Engineer: Which surface of the target does the binder cover? The target is a NUDIX hydrolase from Bacillota, possibly one domain of it, and the binder is a nanobody.

Target sequence: MEKDSSYQLNQQGFRYKAAAIIIEQGTVAFMTNPDEDYYYPLGGAVQLGESSEAAVKHEVLEETGQAYKIDRLLFVHENFFKPDSGQLAGLNCHEISIYYLMTSKGHQFPSLSDDEAAE

Starting nanobody: QVQLQESGGGLVQAGGSLRLSCAASGSTSDIFLTGWYRQAPGKLRELVAAILSTGITLYADSVKGRFTISRDNAKNTVYLQMNSLKAEDTAVYYCNAFTFGGEGIPVYWGQGTQVTVSS

Predicted starting complex, target first:
Amino acid sequence: MEKDSSYQLNQQGFRYKAAAIIIEQGTVAFMTNPDEDYYYPLGGAVQLGESSEAAVKHEVLEETGQAYKIDRLLFVHENFFKPDSGQLAGLNCHEISIYYLMTSKGHQFPSLSDDEAAE
Amino acid sequence: QVQLQESGGGLVQAGGSLRLSCAASGSTSDIFLTGWYRQAPGKLRELVAAILSTGITLYADSVKGRFTISRDNAKNTVYLQMNSLKAEDTAVYYCNAFTFGGEGIPVYWGQGTQVTVSS
Repeated sequence: MEKDSSYQLNQQGFRYKAAAIIIEQGTVAFMTNPDEDYYYPLGGAVQLGESSEAAVKHEVLEETGQAYKIDRLLFVHENFFKPDSGQLAGLNCHEISIYYLMTSKGHQFPSLSDDEAAE
Repeated sequence: QVQLQESGGGLVQAGGSLRLSCAASGSTSDIFLTGWYRQAPGKLRELVAAILSTGITLYADSVKGRFTISRDNAKNTVYLQMNSLKAEDTAVYYCNAFTFGGEGIPVYWGQGTQVTVSS
């Protein structure tokens, strides 16, 4: 059973994610949800025992259908929020996301996936 | 919330130069990516150049070597220096900003500034 690198204690939660910035033919890829008016970065949770580099590579493959290589680490984003719904509802969440720039392949993103280009 | 104001557009002869400005106000410390886009009549909007909060820049192939994106953090302003302008550069130019905010990535757009390159 795979487990996220996460932790809960009382009213506090921690989670660890890896995210990708992908730029192809002058577009930036983000995930979009038709029911919401904001974007999500490509990527996902880092599993226990998994490096963030491995996590971002397999999440990008799952989300885009394409294997991407890492160009470089960009920055680390630290986020604090208290979700209203879901498994973490009511917890004071502390989230660390490592952002990687992925190497361009020189083509447009595959159509009809959750990796649509950011505007 | 972030508000963006473009300026610096106008009419210029082919081979000339213009500098566009994208001034940001409001919660500007959360901006991690700012981009310049353009839309010519009858065409889709396309990314021209972008700059990450880390200083990393990217350009569309059609403008490489002619356009330079830069940022002045003290003024919360991103610039697009456009040199060696061509008729094909005629378009409405828009800037946008992607921000960190809770669970998603809100995006904000300016209203656009017209650039017209005459031969």

Analyst: The modelled site spans several beta strands and nearby loops. All structures and binding effects here are inferred by computation, not measured. Numbering runs sequentially along each chain, with no antibody scheme. Each mutant is compared with the template, meaning the best design so far.

Engineer: Were the binder to carry T57E, in CDR2, how would it fare against the starting design?

Analyst: Likely on par. The starting nanobody has no reliable placement on the target, and exchanging a small polar threonine for a charged glutamate doesn't supply one.

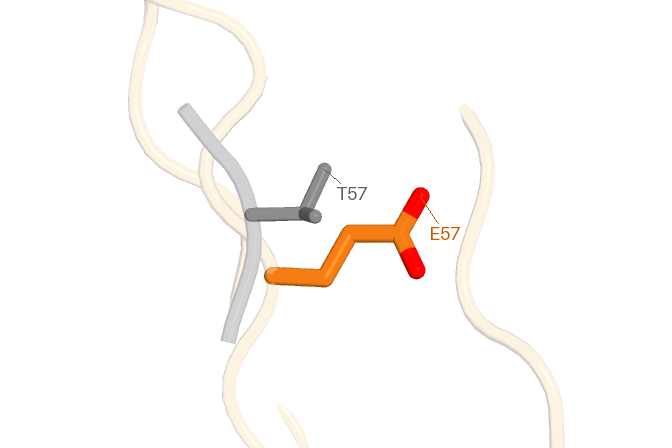
Close-up of T57E, with the old side chain gray and the new one orange; target residues, otherwise blue, are too distant to be drawn. Only one of the repeated predictions is pictured each time, with dashes for its possible hydrogen bonds; the description keeps to bonds found in a majority of the models.

Engineer: I only have budget for mutants that improve binding. Does I105F, in CDR3, qualify?

Analyst: It doesn't; predicted binding is flat. With either isoleucine or the larger aromatic ring, the complex is too uncertain to assign contacts. The starting design remains the template.

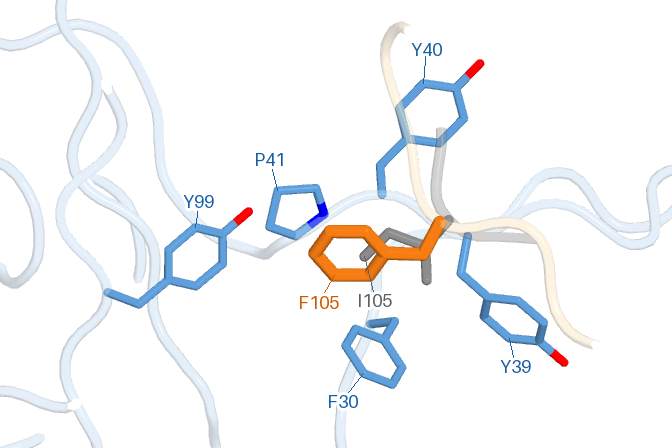
I105F beside target F30, Y39, Y40, P41 and Y99.

Engineer: Does G101K, also in CDR3, do anything to binding at all?

Analyst: Yes, it is predicted to strengthen it greatly. The nanobody now takes up a defined position, yet K101 makes no consistent contact with the target, so its contacts don't explain the gain. Replacing a flexible glycine may restrict the loop to a useful shape. G101K enters the template.

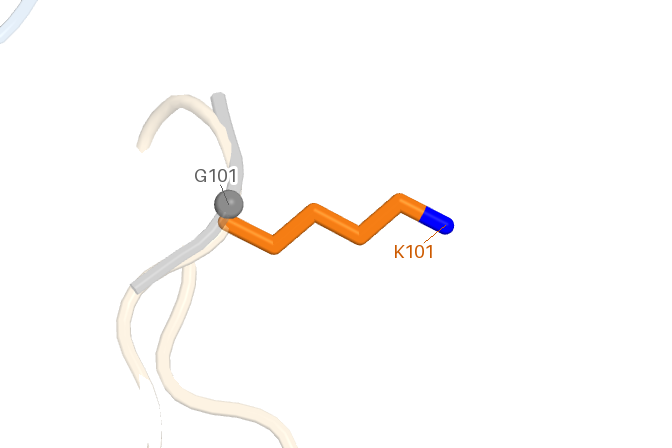
G101K, with no target residue near enough to show.

Engineer: Would you expect F100T, next door, to destabilise the complex?

Analyst: Yes, it is likely destabilised severely. In the template, binder F100 rests against target F75, H77 and Y99, a cluster of rings on the strands. With threonine, the binder loses its defined placement, probably because a short polar side chain cannot cover that patch.

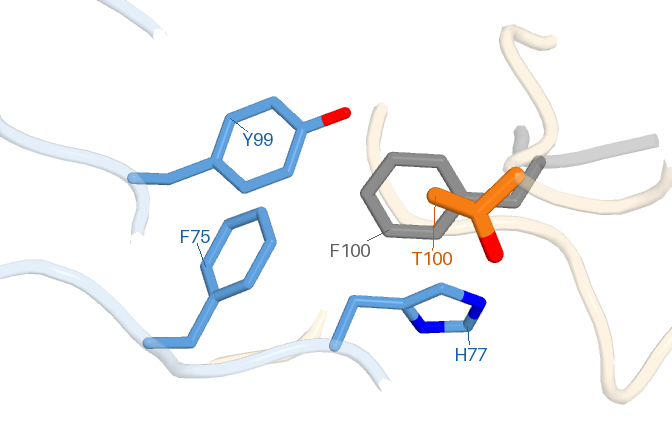
F100T with target F75, H77 and Y99.

Engineer: Is V107F, near the end of CDR3, an upgrade?

Analyst: No, a predicted downgrade. Both side chains lie against target Y39, but packing shifts elsewhere. Binder L47 gains target I23 as binder L58 loses it, binder L52 gains target F75, binder I56 moves from target R72 to L74, and binder L33 leaves target V28. The ring may nudge the whole nanobody into a poorer fit.

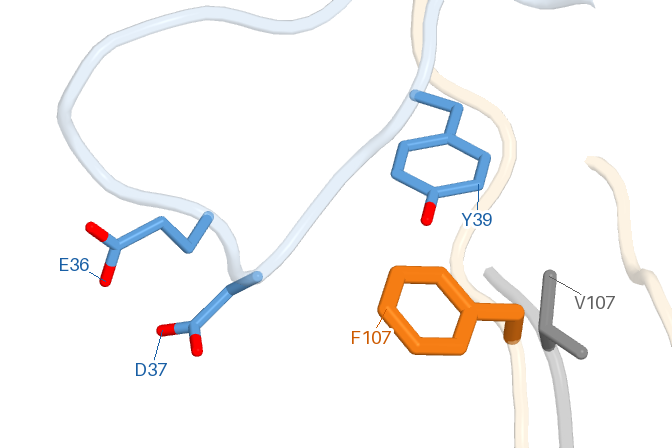
V107F near target E36, D37 and Y39.

Engineer: With I56R in CDR2 and G102V in CDR3 together, is binding tightened or loosened?

Analyst: Much loosened, by the look of the prediction. In the template, binder I56 leans on target R72, and the backbone of binder G102 hydrogen-bonds to target N79. The double mutant has no dependable placement. Arginine might repel target R72, or valine might distort CDR3, but neither mutation can be singled out.

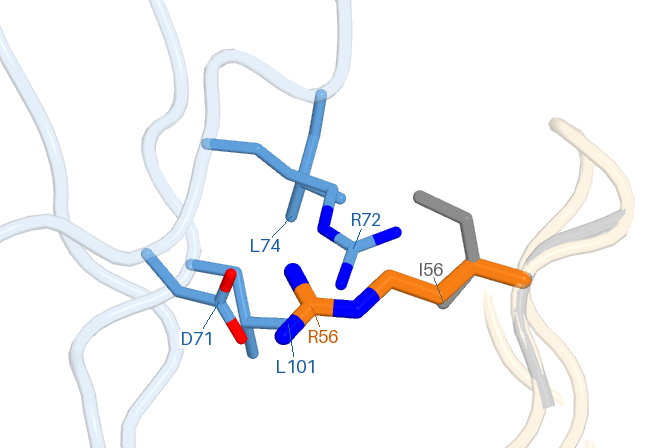
I56R, laid onto the template's pose, among target D71, R72, L74 and L101.

Engineer: How would a binder carrying I105V fare relative to the template?

Analyst: Likely about level. Binder I105 nestles among target F30, Y39, Y40 and P41. Valine gives up the packing on Y39 but retains the rest, including a backbone-to-backbone hydrogen bond with that tyrosine. This may be why losing one carbon is tolerated. The template keeps isoleucine.

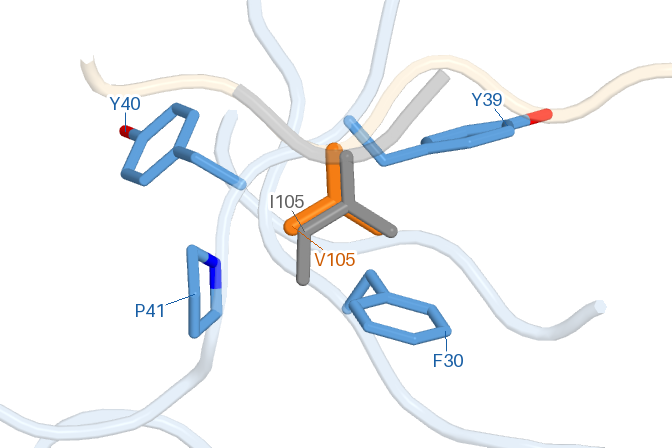
I105V against target F30, Y39, Y40 and P41.

Engineer: Does V107W earn a place in my budget?

Analyst: It doesn't; predicted binding goes down. Tryptophan meets target Y39 as valine does, while binder L33, I56 and L58 lose their respective contacts with target V28, R72 and I23. Phenylalanine brings the same losses, which suggests that bulk here disturbs the wider interface.

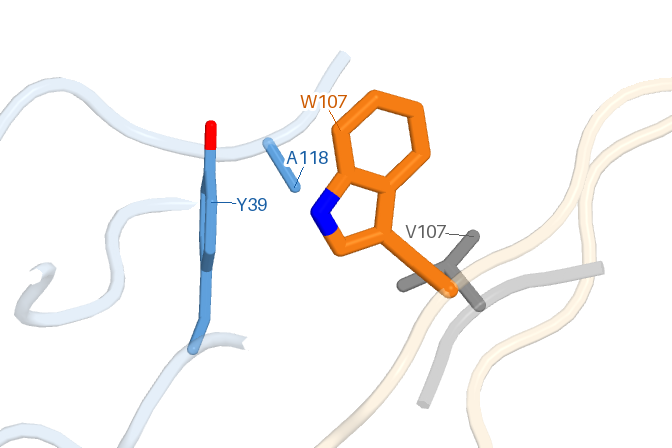
V107W with target Y39 and A118.

Engineer: Does G102F on its own have any effect on binding?

Analyst: Yes, it is expected to weaken it sharply. The template's backbone hydrogen bond to target N79 can no longer be assigned, because the mutant has no trustworthy bound position. Glycine allows close approaches and backbone angles that other residues resist, and the loop may need that. This would fit the mutant containing G102V too.

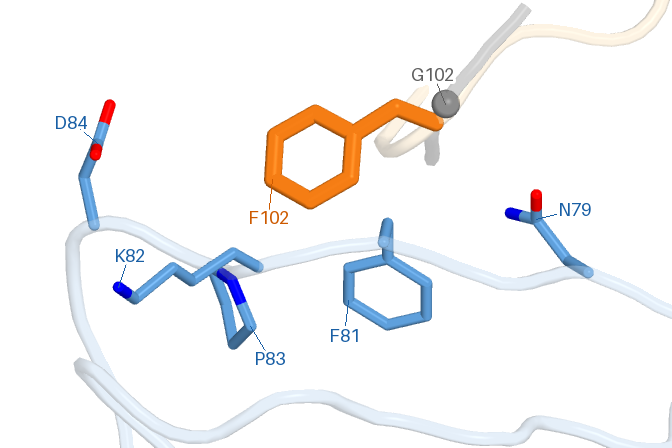
G102F near target N79, F81, K82, P83 and D84.

Engineer: Would you expect G104R, in the same loop, to destabilise the complex?

Analyst: No, the complex is likely stabilised. Binder G104 only grazes target Y39 and Y40, whereas arginine lies against target Y38 and forms a salt bridge with target D84. A long side chain with a positive tip plausibly suits this aromatic and acidic loop surface. Elsewhere, binder L47 gains target I23 and binder I56 loses target R72. G104R joins G101K in the template.

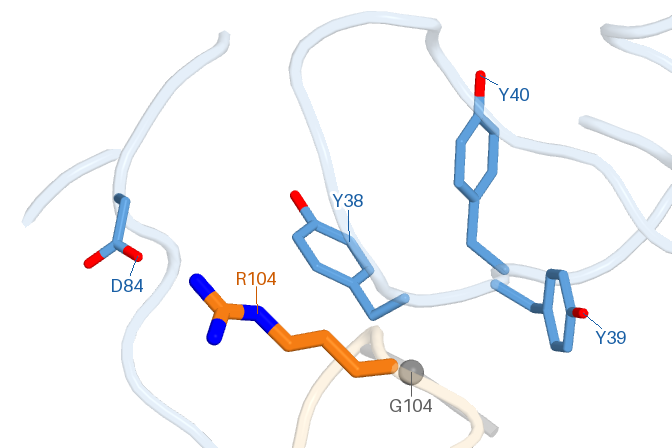
G104R among target Y38, Y39, Y40 and D84.

Engineer: Is L52V, in CDR2, an upgrade?

Analyst: Yes, a predicted upgrade. Leucine contacts target L74, while valine contacts both L74 and F75, and binder T54 gains a hydrogen bond to the backbone of target L74. The shorter side chain may let CDR2 settle closer to the strand. L52V is carried forward.

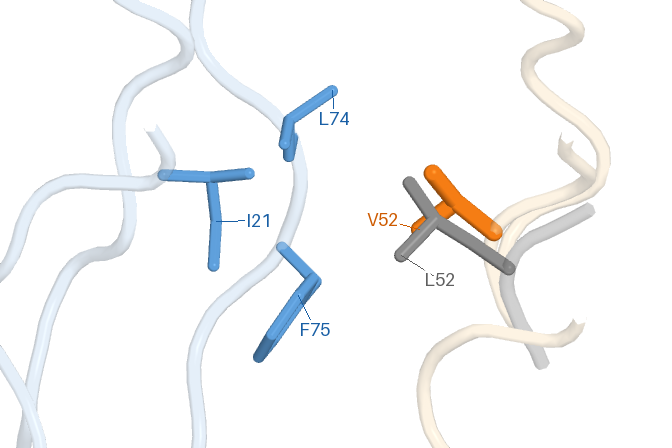
L52V beside target I21, L74 and F75.

Engineer: With F32Y, in CDR1, is binding tightened or loosened?

Analyst: Loosened, as modelled. Binder F32 touches target F30 and F75; tyrosine keeps F75 but trades F30 for H77. The added hydroxyl may be awkward to bury on this largely nonpolar surface, displacing the ring. Phenylalanine stays.

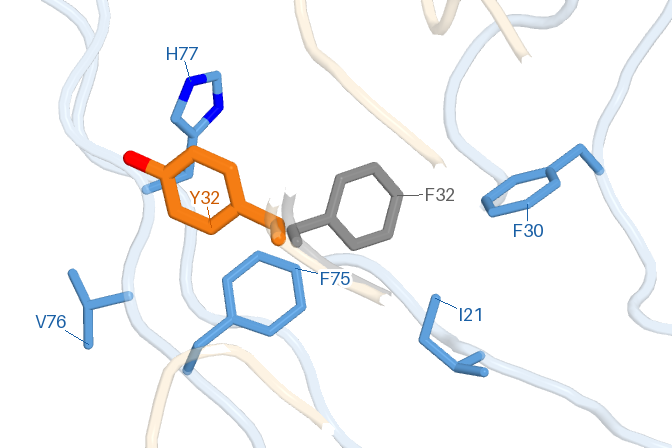
F32Y with target I21, F30, F75, V76 and H77.

Engineer: Were the binder to carry S53P, in CDR2, how would it compare with the template?

Analyst: Likely on par. Serine has no lasting contact with the target, and proline sets its nonpolar ring against target F75. That extra contact brings no clear benefit in this mutant, so the template is unchanged.

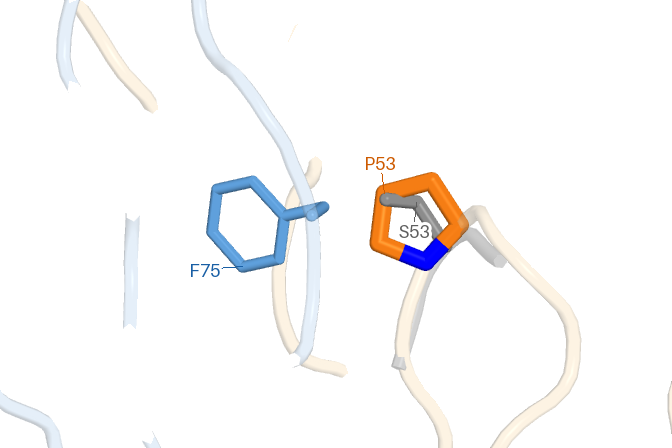
S53P next to target F75.

Engineer: Does F98Y, in CDR3, qualify for my budget?

Analyst: It doesn't; computed binding is flat. Binder F98 contacts target V28, F30 and E119. Tyrosine holds the first two but loses E119, and binder Y37 loses its hydrogen bond to that residue's backbone. The hydrophobic contacts seem to matter more, and either ring supplies them.

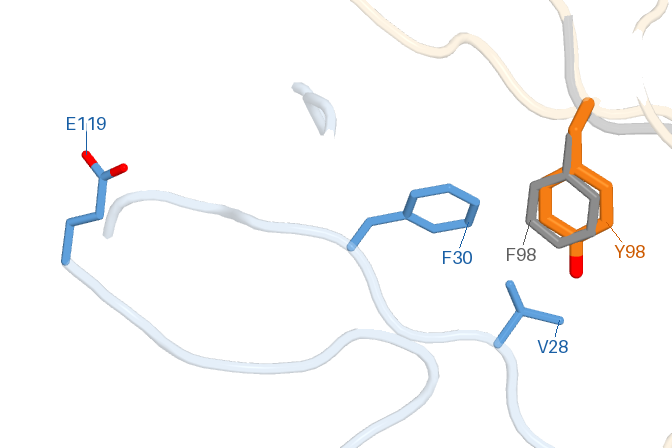
F98Y with target V28, F30 and E119.

Engineer: Does V107E do anything to binding?

Analyst: Not really, it's predicted to be neutral. Glutamate still rests on target Y39. Binder L33 gains target V28 and binder F98 gains target Y39, while binder Y37 loses its hydrogen bond to target E119. The position appears to accept a flexible charged side chain more readily than the large rings. The template stays as it is.

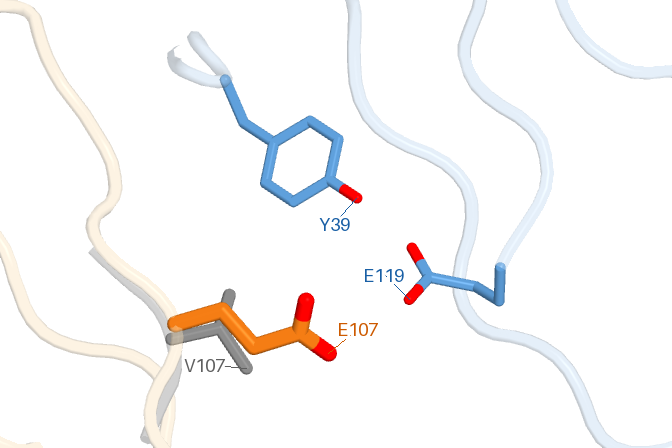
V107E near target Y39 and E119.

Engineer: Would you expect S53P and V107E together to destabilise the complex?

Analyst: No, it is likely stabilised. Binder P53 meets target F75, a contact serine lacks, and binder E107 only brushes target Y39, where valine sits firmly. Binder L33 again gains target V28, and binder Y37 again loses its bond to target E119. Each mutation alone is neutral on this same template, so the gain belongs to the pair, though the contacts don't make clear why. Both enter the template.

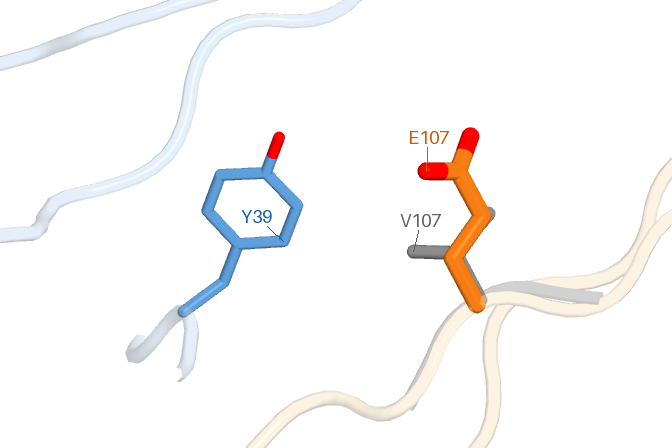
V107E in the double mutant, beside target Y39.

Engineer: Is F100S an upgrade?

Analyst: No, a steep predicted downgrade. Phenylalanine's packing against target F75, H77 and Y99 gives way to glancing contact with target H77 and N79. Binder F32, L33 and V52 also lose target F30, V28 and L74, respectively. The ring seems to be an anchor that helps seat the other loops.

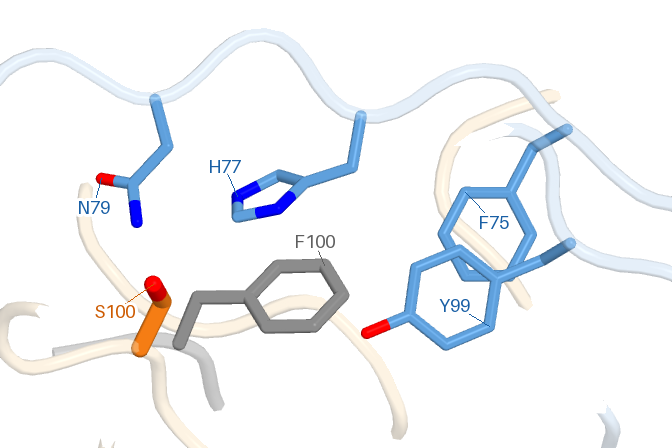
F100S with target F75, H77, N79 and Y99.

Engineer: And with F100L, is binding tightened or loosened?

Analyst: Greatly loosened, according to the prediction. Leucine retains target H77 and Y99 but misses F75. Taken with threonine and serine, this suggests that being hydrophobic is not enough here, and that the patch needs the reach or flat face of the ring.

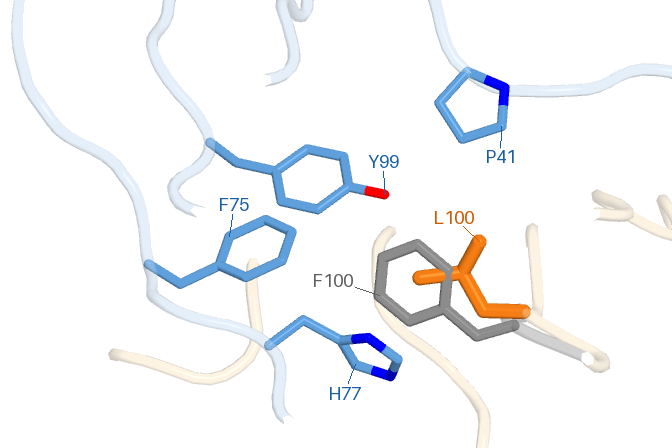
F100L among target P41, F75, H77 and Y99.

Engineer: How would L33I, in CDR1, fare relative to the template?

Analyst: Likely worse. Leucine contacts target V28, and isoleucine contacts target I21 instead. The two are the same size, so the cost probably comes from shape, as isoleucine branches closer to the backbone.

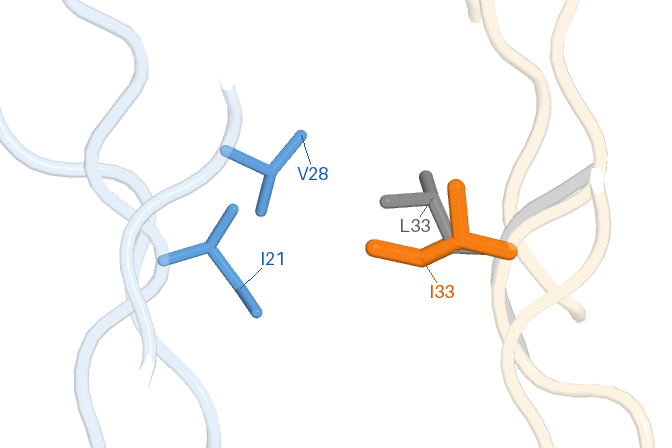
L33I with target I21 and V28.

Engineer: Which design comes out best overall?

Analyst: The one carrying L52V, S53P, G101K, G104R and V107E. It is predicted to bind far better than the start, with a confidently modelled interface.

Its sequence: QVQLQESGGGLVQAGGSLRLSCAASGSTSDIFLTGWYRQAPGKLRELVAAIVPTGITLYADSVKGRFTISRDNAKNTVYLQMNSLKAEDTAVYYCNAFTFKGERIPEYWGQGTQVTVSS

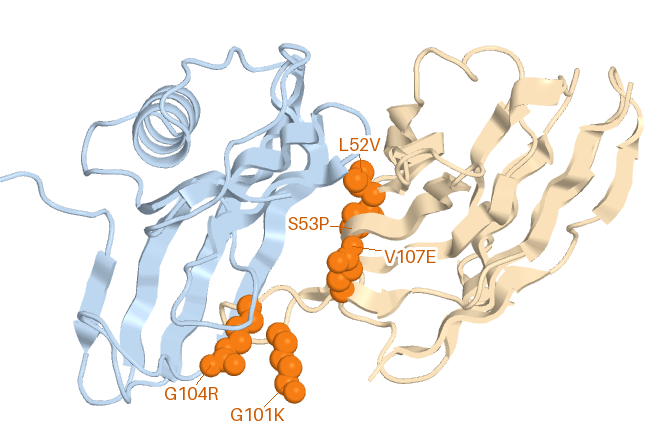
The whole final complex, with the target pale blue, the binder pale orange and the side chains that differ from the start as orange spheres.

Engineer: So what does this target want from a binder?

Analyst: The predictions favor closely fitted hydrophobic side chains over the strands. Above all, they favor binder F100 against target F75, H77 and Y99. Binder F32, L33 and F98 together cover target V28, F30 and F75, with tyrosine tolerated at 98. In CDR2 they favor compact V52 on target L74 and F75, beside the hydrogen bond from binder T54, and P53 when paired with E107. Binder L47, I56 and L58 extend the packing over target I23, G26, R72, L74 and L101.

Along the rest of CDR3, they favor lysine over glycine at 101, glycine at 102, arginine at 104, and isoleucine or valine at 105. In the final model, binder E103 forms a salt bridge with target R15, and binder R104 still rests on target Y38, though its bridge to target D84 is absent.

They argue against smaller side chains at binder position 100, bulk at 102, large aromatics at 107, tyrosine at 32 and isoleucine at 33.